Engineer: Which two sequences do we start from?

Analyst: The target is the twitching motility protein PilT from a Clostridia bacterium, possibly a single domain of it: MLHLIYGAKGSGKTGKIIDMANDMVGKSDGEVVFLTDTDRYTFKLHYNIRLVNVKEYFIETPGALGGFIGGIMASNADVSHIYIDGIHRMTNMHFDDMEEFFEELDKIGKAHKVELVLTISSDVLPEYMHKYTLERA
The starting binder is a nanobody, and it serves as the first template: QVQLQESGGGLVQSGGSLRLSCAASRNISSFRFVGWYRQAPGNQRELVASILRGGSIYYVDSVKGRFTISRDIAENTVYLQMNSLNPEDTAVYYCKGSMLEGGRRNRYWGKGTQVTVSS

Folding the sequences together gives this model.
């Protein structure tokens, strides 16, 4: 199931998703992965979290990111949670144009019993996102 | 049929030690998660320590440095070594195991073992 943390730039989304990921370590019955586009957060995350900077794997499109997330799940059946900060920076695409990406991501997360938590840099969400779990930052 | 059984609880004076055991009826490596929880009278059951199949270990802040979780695959058992016990550690301690079986998350609990720490 997708859980979207939304709000304008500077609303605390990154701090919130980092805190959520850290709090999930120990509570989760599986491995926790955190995807970013920067190395800035390395020292803020619990060492049991698998931190992945997607820029090291040349991910620049929604299709590439979706495939990468699918590959993480395929390679490790013990992954239970994936936290993703910076979707629009990873894909070079605005969320208004990403409906299909979120639909496919929701499907694969449900199929593999993986909770997906993402930040969205906007106070106003397109209609298609209202079906997901929403949390204002 | 999956079963978890705790043992090793008892009465101990403050500053003392106990080792809890969680014996599994199935290969302990089949659990993606094994955790120790505790419940004091009037409180909710709380996670104390856990170990994932991949070896990652977690402790709640109140027990760090005093408690050690470990796994013995040959004995099919997860241990909780509890040192420097204080009365606030008094609780029923439960073992929980979790695994994926046919695409479902199944959770198993032991019946609990009482730990009582006297002043």
């Amino acid at each position: 199931m997708l859980h979207l943390i939304y709000g304008a730039k500077g609303s605390g989304k990154t701090g919130k998703i980092i805190d959520m990921a850290n709090d999930m370590v120990g509570k989760s019955d599986g491995e926790v992965v955190f995807l970013t586009d920067t190395d800035r957060y390395t020292f803020k995350l619990h060492y049991n979290i698998r931190l992945v900077n997607v820029k090291e794997y040349f991910i620049e499109t929604p299709g590439a990111l979706g495939g990468f997330i699918g590959g993480i799940m395929a390679s490790n059946a013990d992954v239970s949670h994936i936290y993703i900060d910076g979707i629009h920076r990873m894909t070079n695409m605005h969320f208004d144009d990403m409906e299909e990406f979120f639909e496919e991501l929701d499907k694969i997360g449900k199929a593999h019993k993986v909770e997906l938590v993402l930040t969205i840099s906007s106070d106003v969400l397109p209609e298609y996102m209202h079906k997901y779990t929403l949390e204002r930052a | 049929q999956v079963q978890l059984q705790e043992s090793g609880g008892g009465l101990v004076q403050s500053g003392g030690s106990l080792r809890l055991s969680c014996a599994a009826s199935r290969n302990i490596s089949s659990f993606r998660f094994v955790g120790w929880y505790r419940q004091a009278p009037g409180n909710q059951r709380e996670l104390v320590a856990s170990i994932l199949r991949g070896g990652s270990i977690y402790y709640v802040d109140s027990v760090k440095g005093r408690f050690t979780i470990s796994r013995d695959i040959a004995e099919n058992t997860v241990y909780l070594q509890m040192n420097s016990l204080n009365p606030e550690d008094t609780a029923v301690y439960y073992c929980k195991g979790s695994m994926l079986e046919g695409g479902r998350r199944n959770r198993y609990w032991g019946k609990g073992t009482q730990v009582t720490v006297s002043s």
Numbers count straight along each chain as shown, so they are not a standard antibody scheme.

Engineer: Where does the binder sit, and how far can we trust the picture?

Analyst: It sits mainly on target loops: V25 to G30, which runs into a strand at E31, then H46 to N48, and A77 with D78. The exposed acids D29, E31 and D78 give the site a negative character, though K27 lies among them. In the starting model, the binder's R32 and F33 in CDR1 meet the loop around D29, with R32 also reaching D78. In CDR2, R53 forms a salt bridge with D78, S56 touches N48, and Y58 lies against V25 and G26. In CDR3, S98 hydrogen-bonds to D29. All of this is modelled: the structures and the verdicts on binding are both computed, and no experiment stands behind either.

Engineer: Start with S56Y, in CDR2. What does the larger side chain do?

Analyst: The mutant is computed to be far more favorable than the template, and it becomes the new template. S56 only touches the target's N48, whereas Y56 lies against V25, G26 and H46. The whole pose shifts with it. The binder's R32 now forms a salt bridge with D78, Y58 also reaches K27, and R53 gives up its own salt bridge with D78. A likely reason is size: a broad aromatic ring can cover loop surface that a serine cannot.

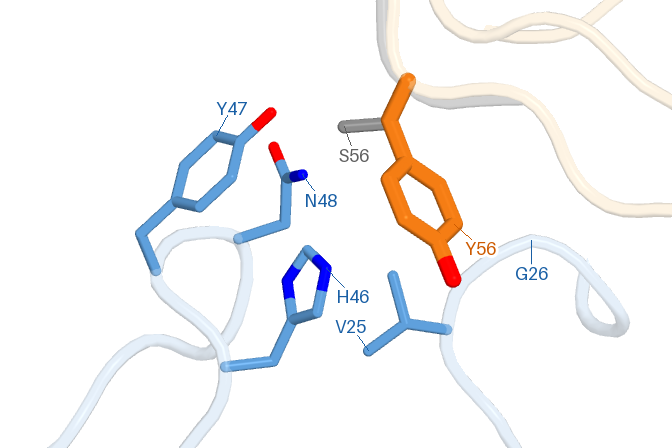
Close-up of S56Y, with the old binder laid onto the new pose: old side chain gray, new one orange, and target residues V25, G26, H46, Y47 and N48 blue. Dashes in these pictures mark polar contacts in a single prediction; the discussion ignores those that don't recur across predictions.

Engineer: Next is G103M, in CDR3. Does a long, flexible side chain help there?

Analyst: It scores level with the template, which stays. G103 has only a marginal contact with the target's A77, and M103 adds little more than a light touch on A74. The added bulk probably finds too little surface to matter.

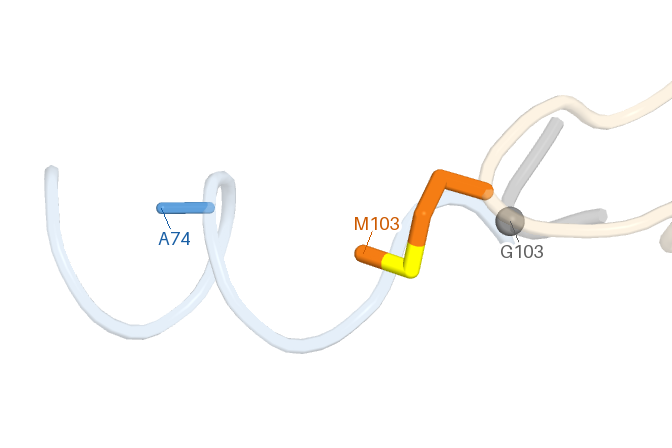
Close-up of G103M, with the target's A74 drawn.

Engineer: L100K swaps a greasy CDR3 residue for a charged one. How does it fare?

Analyst: By the model, this mutant is about as likely to bind as the template, so nothing is carried forward. L100 rests on the target's A77 and D78. K100 stays against D78 but leaves A77, and the binder's R32 loses its salt bridge with D78. Lysine's positive charge suits an acidic neighbor, which may offset what is lost.

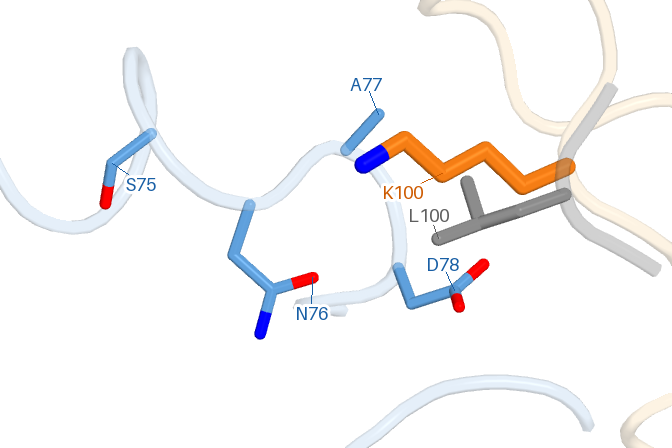
Close-up of L100K, with the target's S75, N76, A77 and D78 drawn.

Engineer: Now a double mutant, F33L/K96L, with one mutation in CDR1 and one in CDR3.

Analyst: It scores below the template, which is kept. F33 touches the target's S28 and D29, while L33 keeps only D29. K96 has a salt bridge with D29, and L96 has no lasting contact at all. The binder's S98 and R105 pick up contacts with D29, but they don't rescue the score. Losing a positive charge beside an aspartate is a plausible cause, though the pair alone cannot divide the blame.

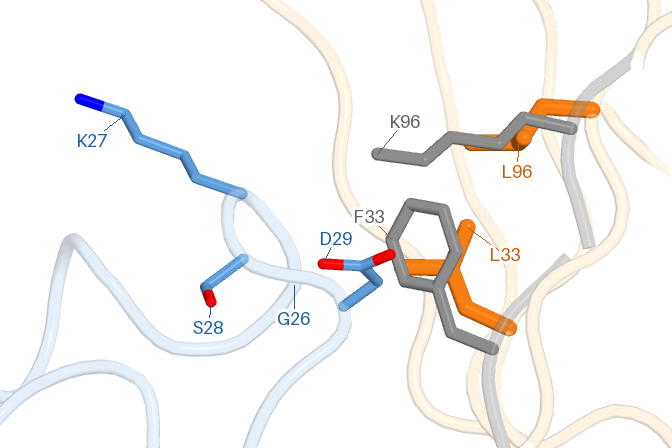
Close-up of F33L/K96L, with the target's G26, K27, S28 and D29 drawn.

Engineer: R32L removes a charge from CDR1. What happens?

Analyst: The mutant is less likely to bind, by the model, and the template stands. R32 forms a salt bridge with the target's D78, hydrogen-bonds to the backbone of G30, and lies along G30 and E31. L32 merely rests against D78. S98 and R105 on the binder gain hydrogen bonds to the target's backbone, yet the score still falls. Leucine can offer neither charge nor hydrogen bond to this acidic patch, which probably explains the drop.

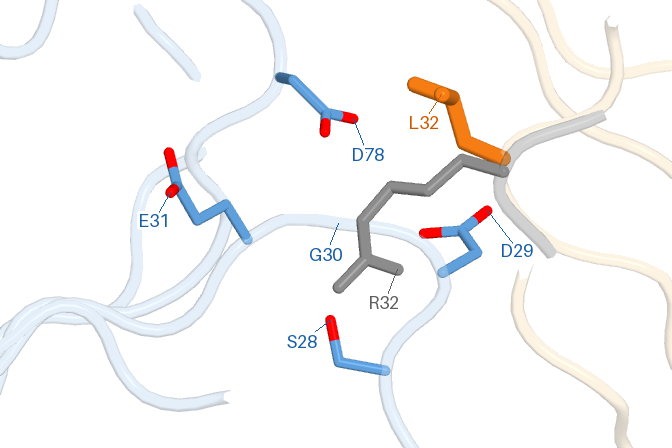
Close-up of R32L, with the target's S28, D29, G30, E31 and D78 drawn.

Engineer: R105F also takes away an arginine, this time in CDR3, and puts in a ring.

Analyst: This one is computed to be more favorable than the template, and F105 is carried forward. R105 has a salt bridge with the target's D29, a hydrogen bond to the backbone of D78, and contact with G30, D78 and S80. F105 gives up the polar bonds and lies across D29, G30, A77 and D78. L52 on the binder also comes to rest on G26. The broad ring's packing seems to be worth more here than the arginine's charge, perhaps because K96 already pairs with D29.

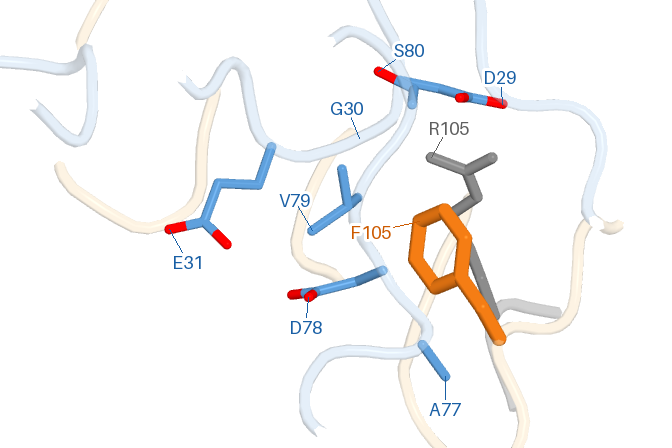
Close-up of R105F, with the target's D29, G30, E31, A77, D78, V79 and S80 drawn.

Engineer: R107S shortens another CDR3 arginine. Is that charge needed?

Analyst: Apparently not much: the mutant scores about the same as the template, which does not change. R107 forms a salt bridge with the target's D29, and S107 replaces it with a hydrogen bond to the same residue. Elsewhere, R32 gains a hydrogen bond to D29's backbone, while K96 and L52 lose some packing. Serine's polarity may be enough at this position.

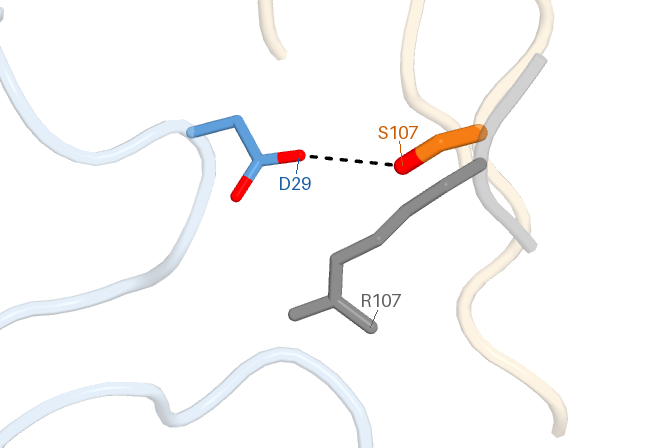
Close-up of R107S, with the target's D29 drawn.

Engineer: K96M tests position 96 by itself, with a side chain of similar length but no charge.

Analyst: Its score is below the template's, so K96 stays. M96 still lies against the target's D29 but cannot keep the salt bridge. S98 loses its packing on D29, and L52 its contact with G26. Since the length is similar and the charge is gone, the charge is the likeliest reason, and this now rests on a single mutation.

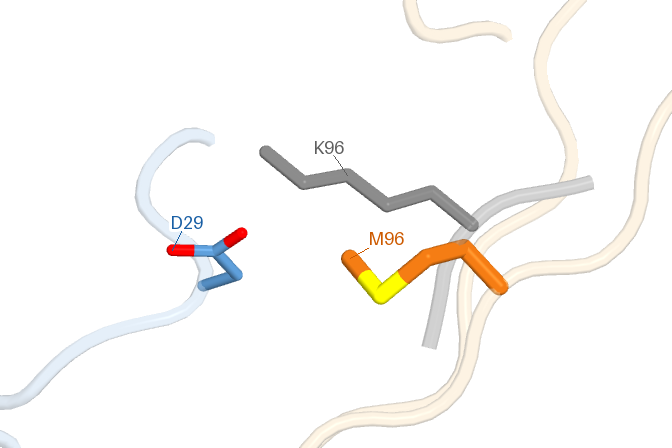
Close-up of K96M, with the target's D29 drawn.

Engineer: Y58F/F105T changes CDR2 and CDR3 together. What does the model say?

Analyst: The double mutant is computed to be far less favorable than the template, which is retained. F58 keeps Y58's contacts with the target's G26 and K27. T105 hydrogen-bonds to A77 and D78, but it no longer covers D29, G30 or A77. The small threonine gives up much of the ring's surface, so F105T is the likelier culprit, although neither mutation is tested alone here.

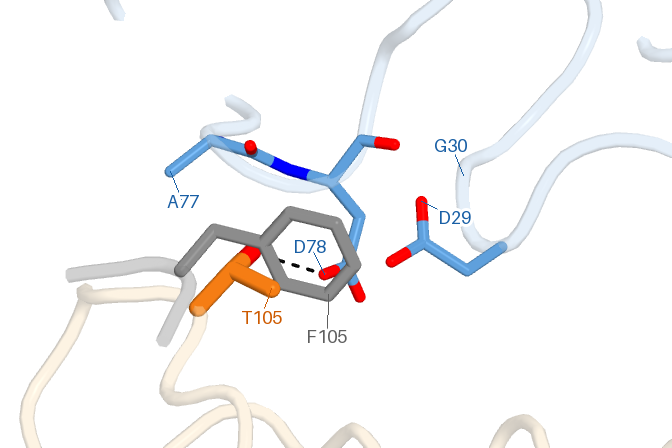
Close-up of F105T from the Y58F/F105T mutant, with the target's D29, G30, A77 and D78 drawn.

Engineer: What about F33R/Y56S, an arginine in CDR1 and a return to serine in CDR2?

Analyst: It falls far below the template, and neither mutation is kept. The model cannot settle on a way to dock this mutant, so there are no new contacts to read. What is at stake is F33's contact with the target's S28 and D29, and Y56's with V25, G26 and H46. Giving up the large ring at 56 could account for much of the fall, but the part played by F33R stays unknown.

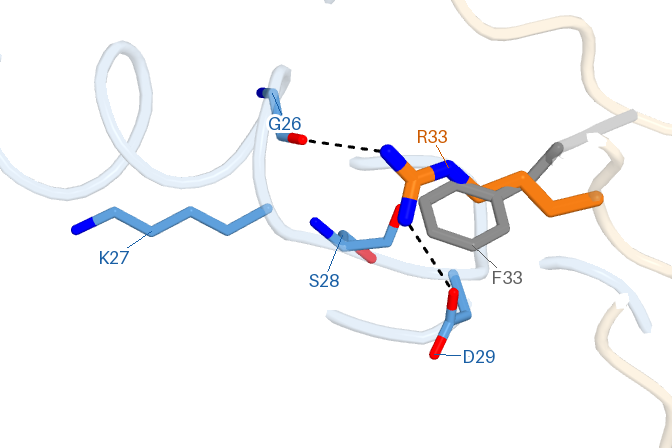
Close-up of F33R from the F33R/Y56S mutant, with the target's G26, K27, S28 and D29 drawn.

Engineer: S50N/L100I makes two modest-looking swaps, one in CDR2 and one in CDR3.

Analyst: By the model, this mutant is far less likely to bind, and the template holds. Again no dependable docking emerges. In the template, S50 hydrogen-bonds to the backbone of the target's G26, and L100 rests on A77 and D78. Asparagine is bulkier than serine, which may disturb a tight spot, but the pair does not show which mutation does the harm.

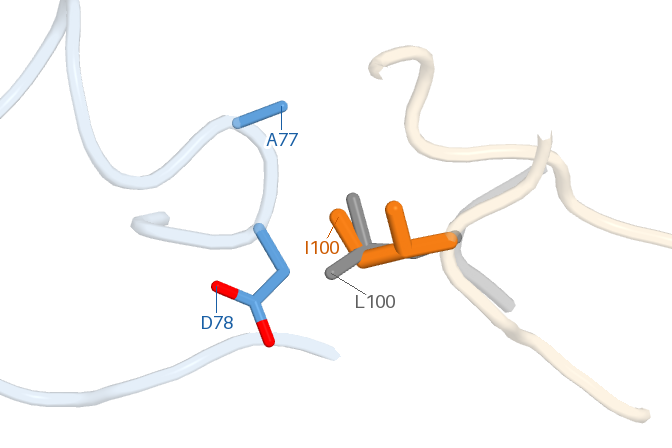
Close-up of L100I from the S50N/L100I mutant, with the target's A77 and D78 drawn.

Engineer: F105Y keeps the ring at 105 and adds a hydroxyl. Does that change anything?

Analyst: Hardly: it scores on a par with the template, and F105 remains. Y105 gains a hydrogen bond to the backbone of the target's D29 and still lies against D29, A77 and D78, but it leaves G30. The binder's R32, L52 and Y56 each lose a contact around G26 and G30. The ring is common to both versions, which may be why the score holds.

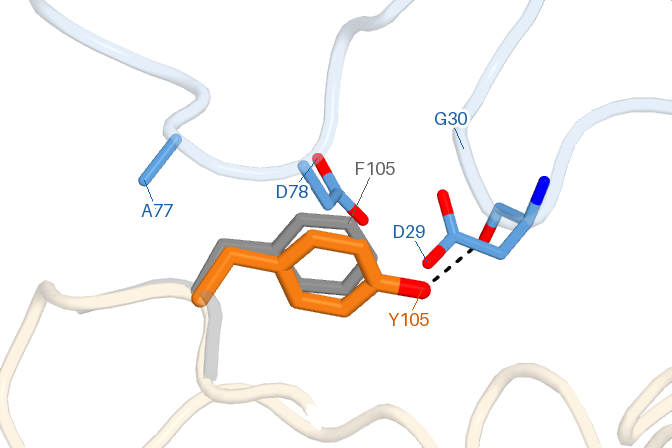
Close-up of F105Y, with the target's D29, G30, A77 and D78 drawn.

Engineer: S50R places a long, charged side chain at position 50, with nothing else altered.

Analyst: The verdict is far below the template, so S50 stays. S50 makes a hydrogen bond to the backbone of the target's G26, and with R50 the model finds no docking it can trust. Arginine is much larger than serine, so crowding is a reasonable guess. Here the damage belongs to one mutation.

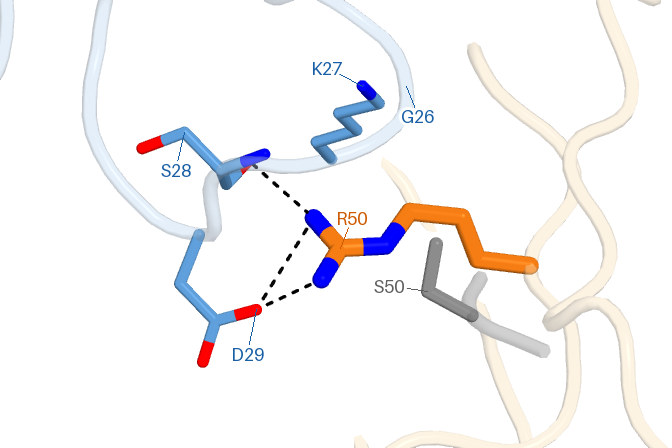
Close-up of S50R, with the target's G26, K27, S28 and D29 drawn.

Engineer: F33H/G54N makes both CDR1 and CDR2 more polar. Where does it land?

Analyst: It scores above the template and replaces it, so H33 and N54 are carried forward. F33 touches the target's S28 and D29, whereas H33 hydrogen-bonds to the backbone of G26 and rests on G26 and D29. G54 has no lasting contact, while N54 hydrogen-bonds to N48. In exchange, L52 and Y56 lose contact with G26. Both new side chains are polar and find hydrogen bonds, which may explain the gain, but their shares cannot be separated.

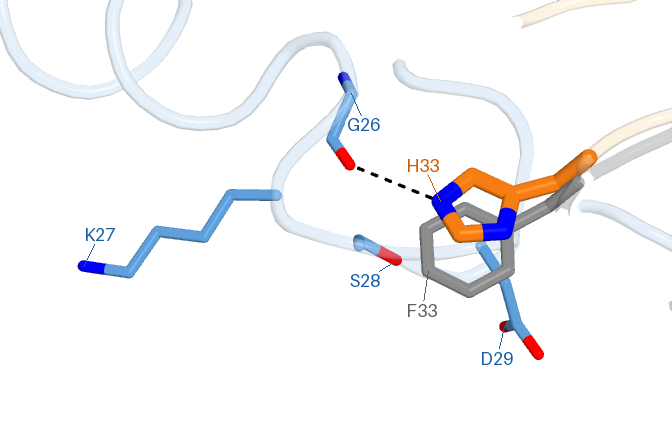
Close-up of F33H from the F33H/G54N mutant, with the target's G26, K27, S28 and D29 drawn.

Engineer: L100F tries an aromatic ring at position 100. Does it behave like the ring at 105?

Analyst: No, the mutant is computed to be less favorable than the template, and L100 is kept. L100 rests on the target's A77 and D78, but F100 only grazes A77. The bulkier ring probably fits less well here than leucine does.

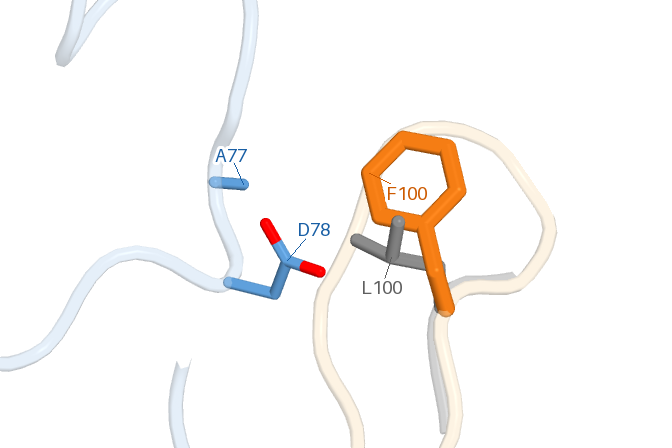
Close-up of L100F, with the target's A77 and D78 drawn.

Engineer: S50K/F105Y combines a lysine at 50 with the tyrosine already seen at 105.

Analyst: It is far less likely to bind than the template, by the model, and is dropped. No reliable docking is found. F105Y alone made no real difference in an earlier template, so suspicion falls on S50K, another large, charged replacement for S50. That remains an inference, because S50K is not tried alone.

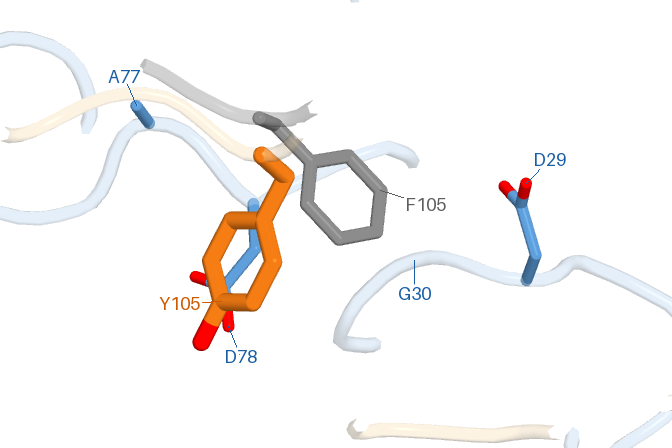
Close-up of F105Y from the S50K/F105Y mutant, laid onto the earlier design's pose, with the target's D29, G30, A77 and D78 drawn.

Engineer: And Y56Q/K96G, which trims one residue in CDR2 and one in CDR3?

Analyst: The score drops far below the template, which stands. Y56 rests on the target's V25 and H46 and hydrogen-bonds to H46, while K96 holds its salt bridge with D29. The mutant gets no trustworthy docking, so its own contacts are unknown. It loses an aromatic ring and a positive charge at once, and either loss could plausibly hurt.

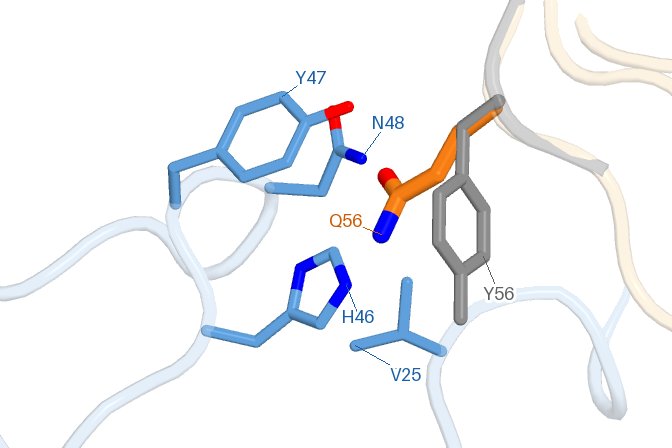
Close-up of Y56Q from the Y56Q/K96G mutant, laid onto the earlier design's pose, with the target's V25, H46, Y47 and N48 drawn.

Engineer: Which design comes out on top, and how does it compare with the start?

Analyst: It is the template carrying F33H, G54N, S56Y and R105F, and it is computed to be far more favorable than the starting binder: QVQLQESGGGLVQSGGSLRLSCAASRNISSFRHVGWYRQAPGNQRELVASILRNGYIYYVDSVKGRFTISRDIAENTVYLQMNSLNPEDTAVYYCKGSMLEGGRFNRYWGKGTQVTVSS

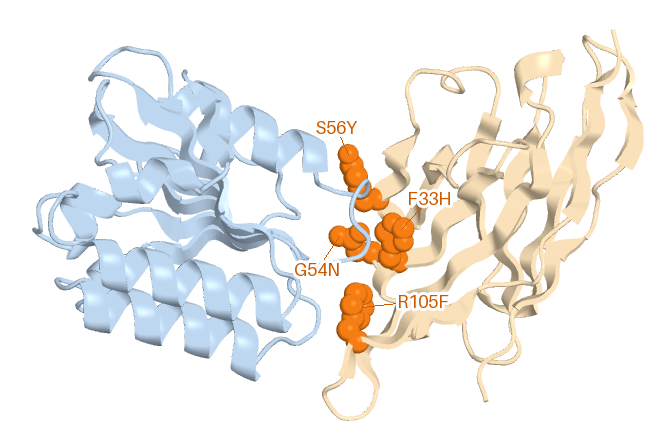
The whole final complex, with the target pale blue, the binder pale orange, and the side chains that differ from the start shown as orange spheres.

Engineer: So what does this target want from a binder?

Analyst: The predictions favor positive charge placed where the acids are. R32 serves D78 and the backbone of G30, K96 serves D29, and the single mutations R32L and K96M both lower the score. Not every charge counts equally: R107 can become serine at no clear cost, and R105 is better replaced by phenylalanine.

They also favor broad aromatic rings at two positions. Y56 covers V25 and H46, and gives the clearest gain over serine. At 105, phenylalanine and tyrosine score alike, while threonine appears in a much poorer mutant that also carries Y58F.

Position 50 should stay small. S50 bonds to the backbone of G26, arginine there is predicted to be ruinous, and the mutants containing lysine or asparagine fare as badly, though each has a second mutation. At 100, leucine suits A77 and D78, lysine is tolerated, and phenylalanine is worse. Position 103 has little influence, at least with methionine.

H33 and N54 are worth keeping as a pair, for their hydrogen bonds to G26 and N48, with the credit still undivided. What to avoid, then, is stripping the charge from R32 or K96, shrinking the ring at 56, or crowding position 50.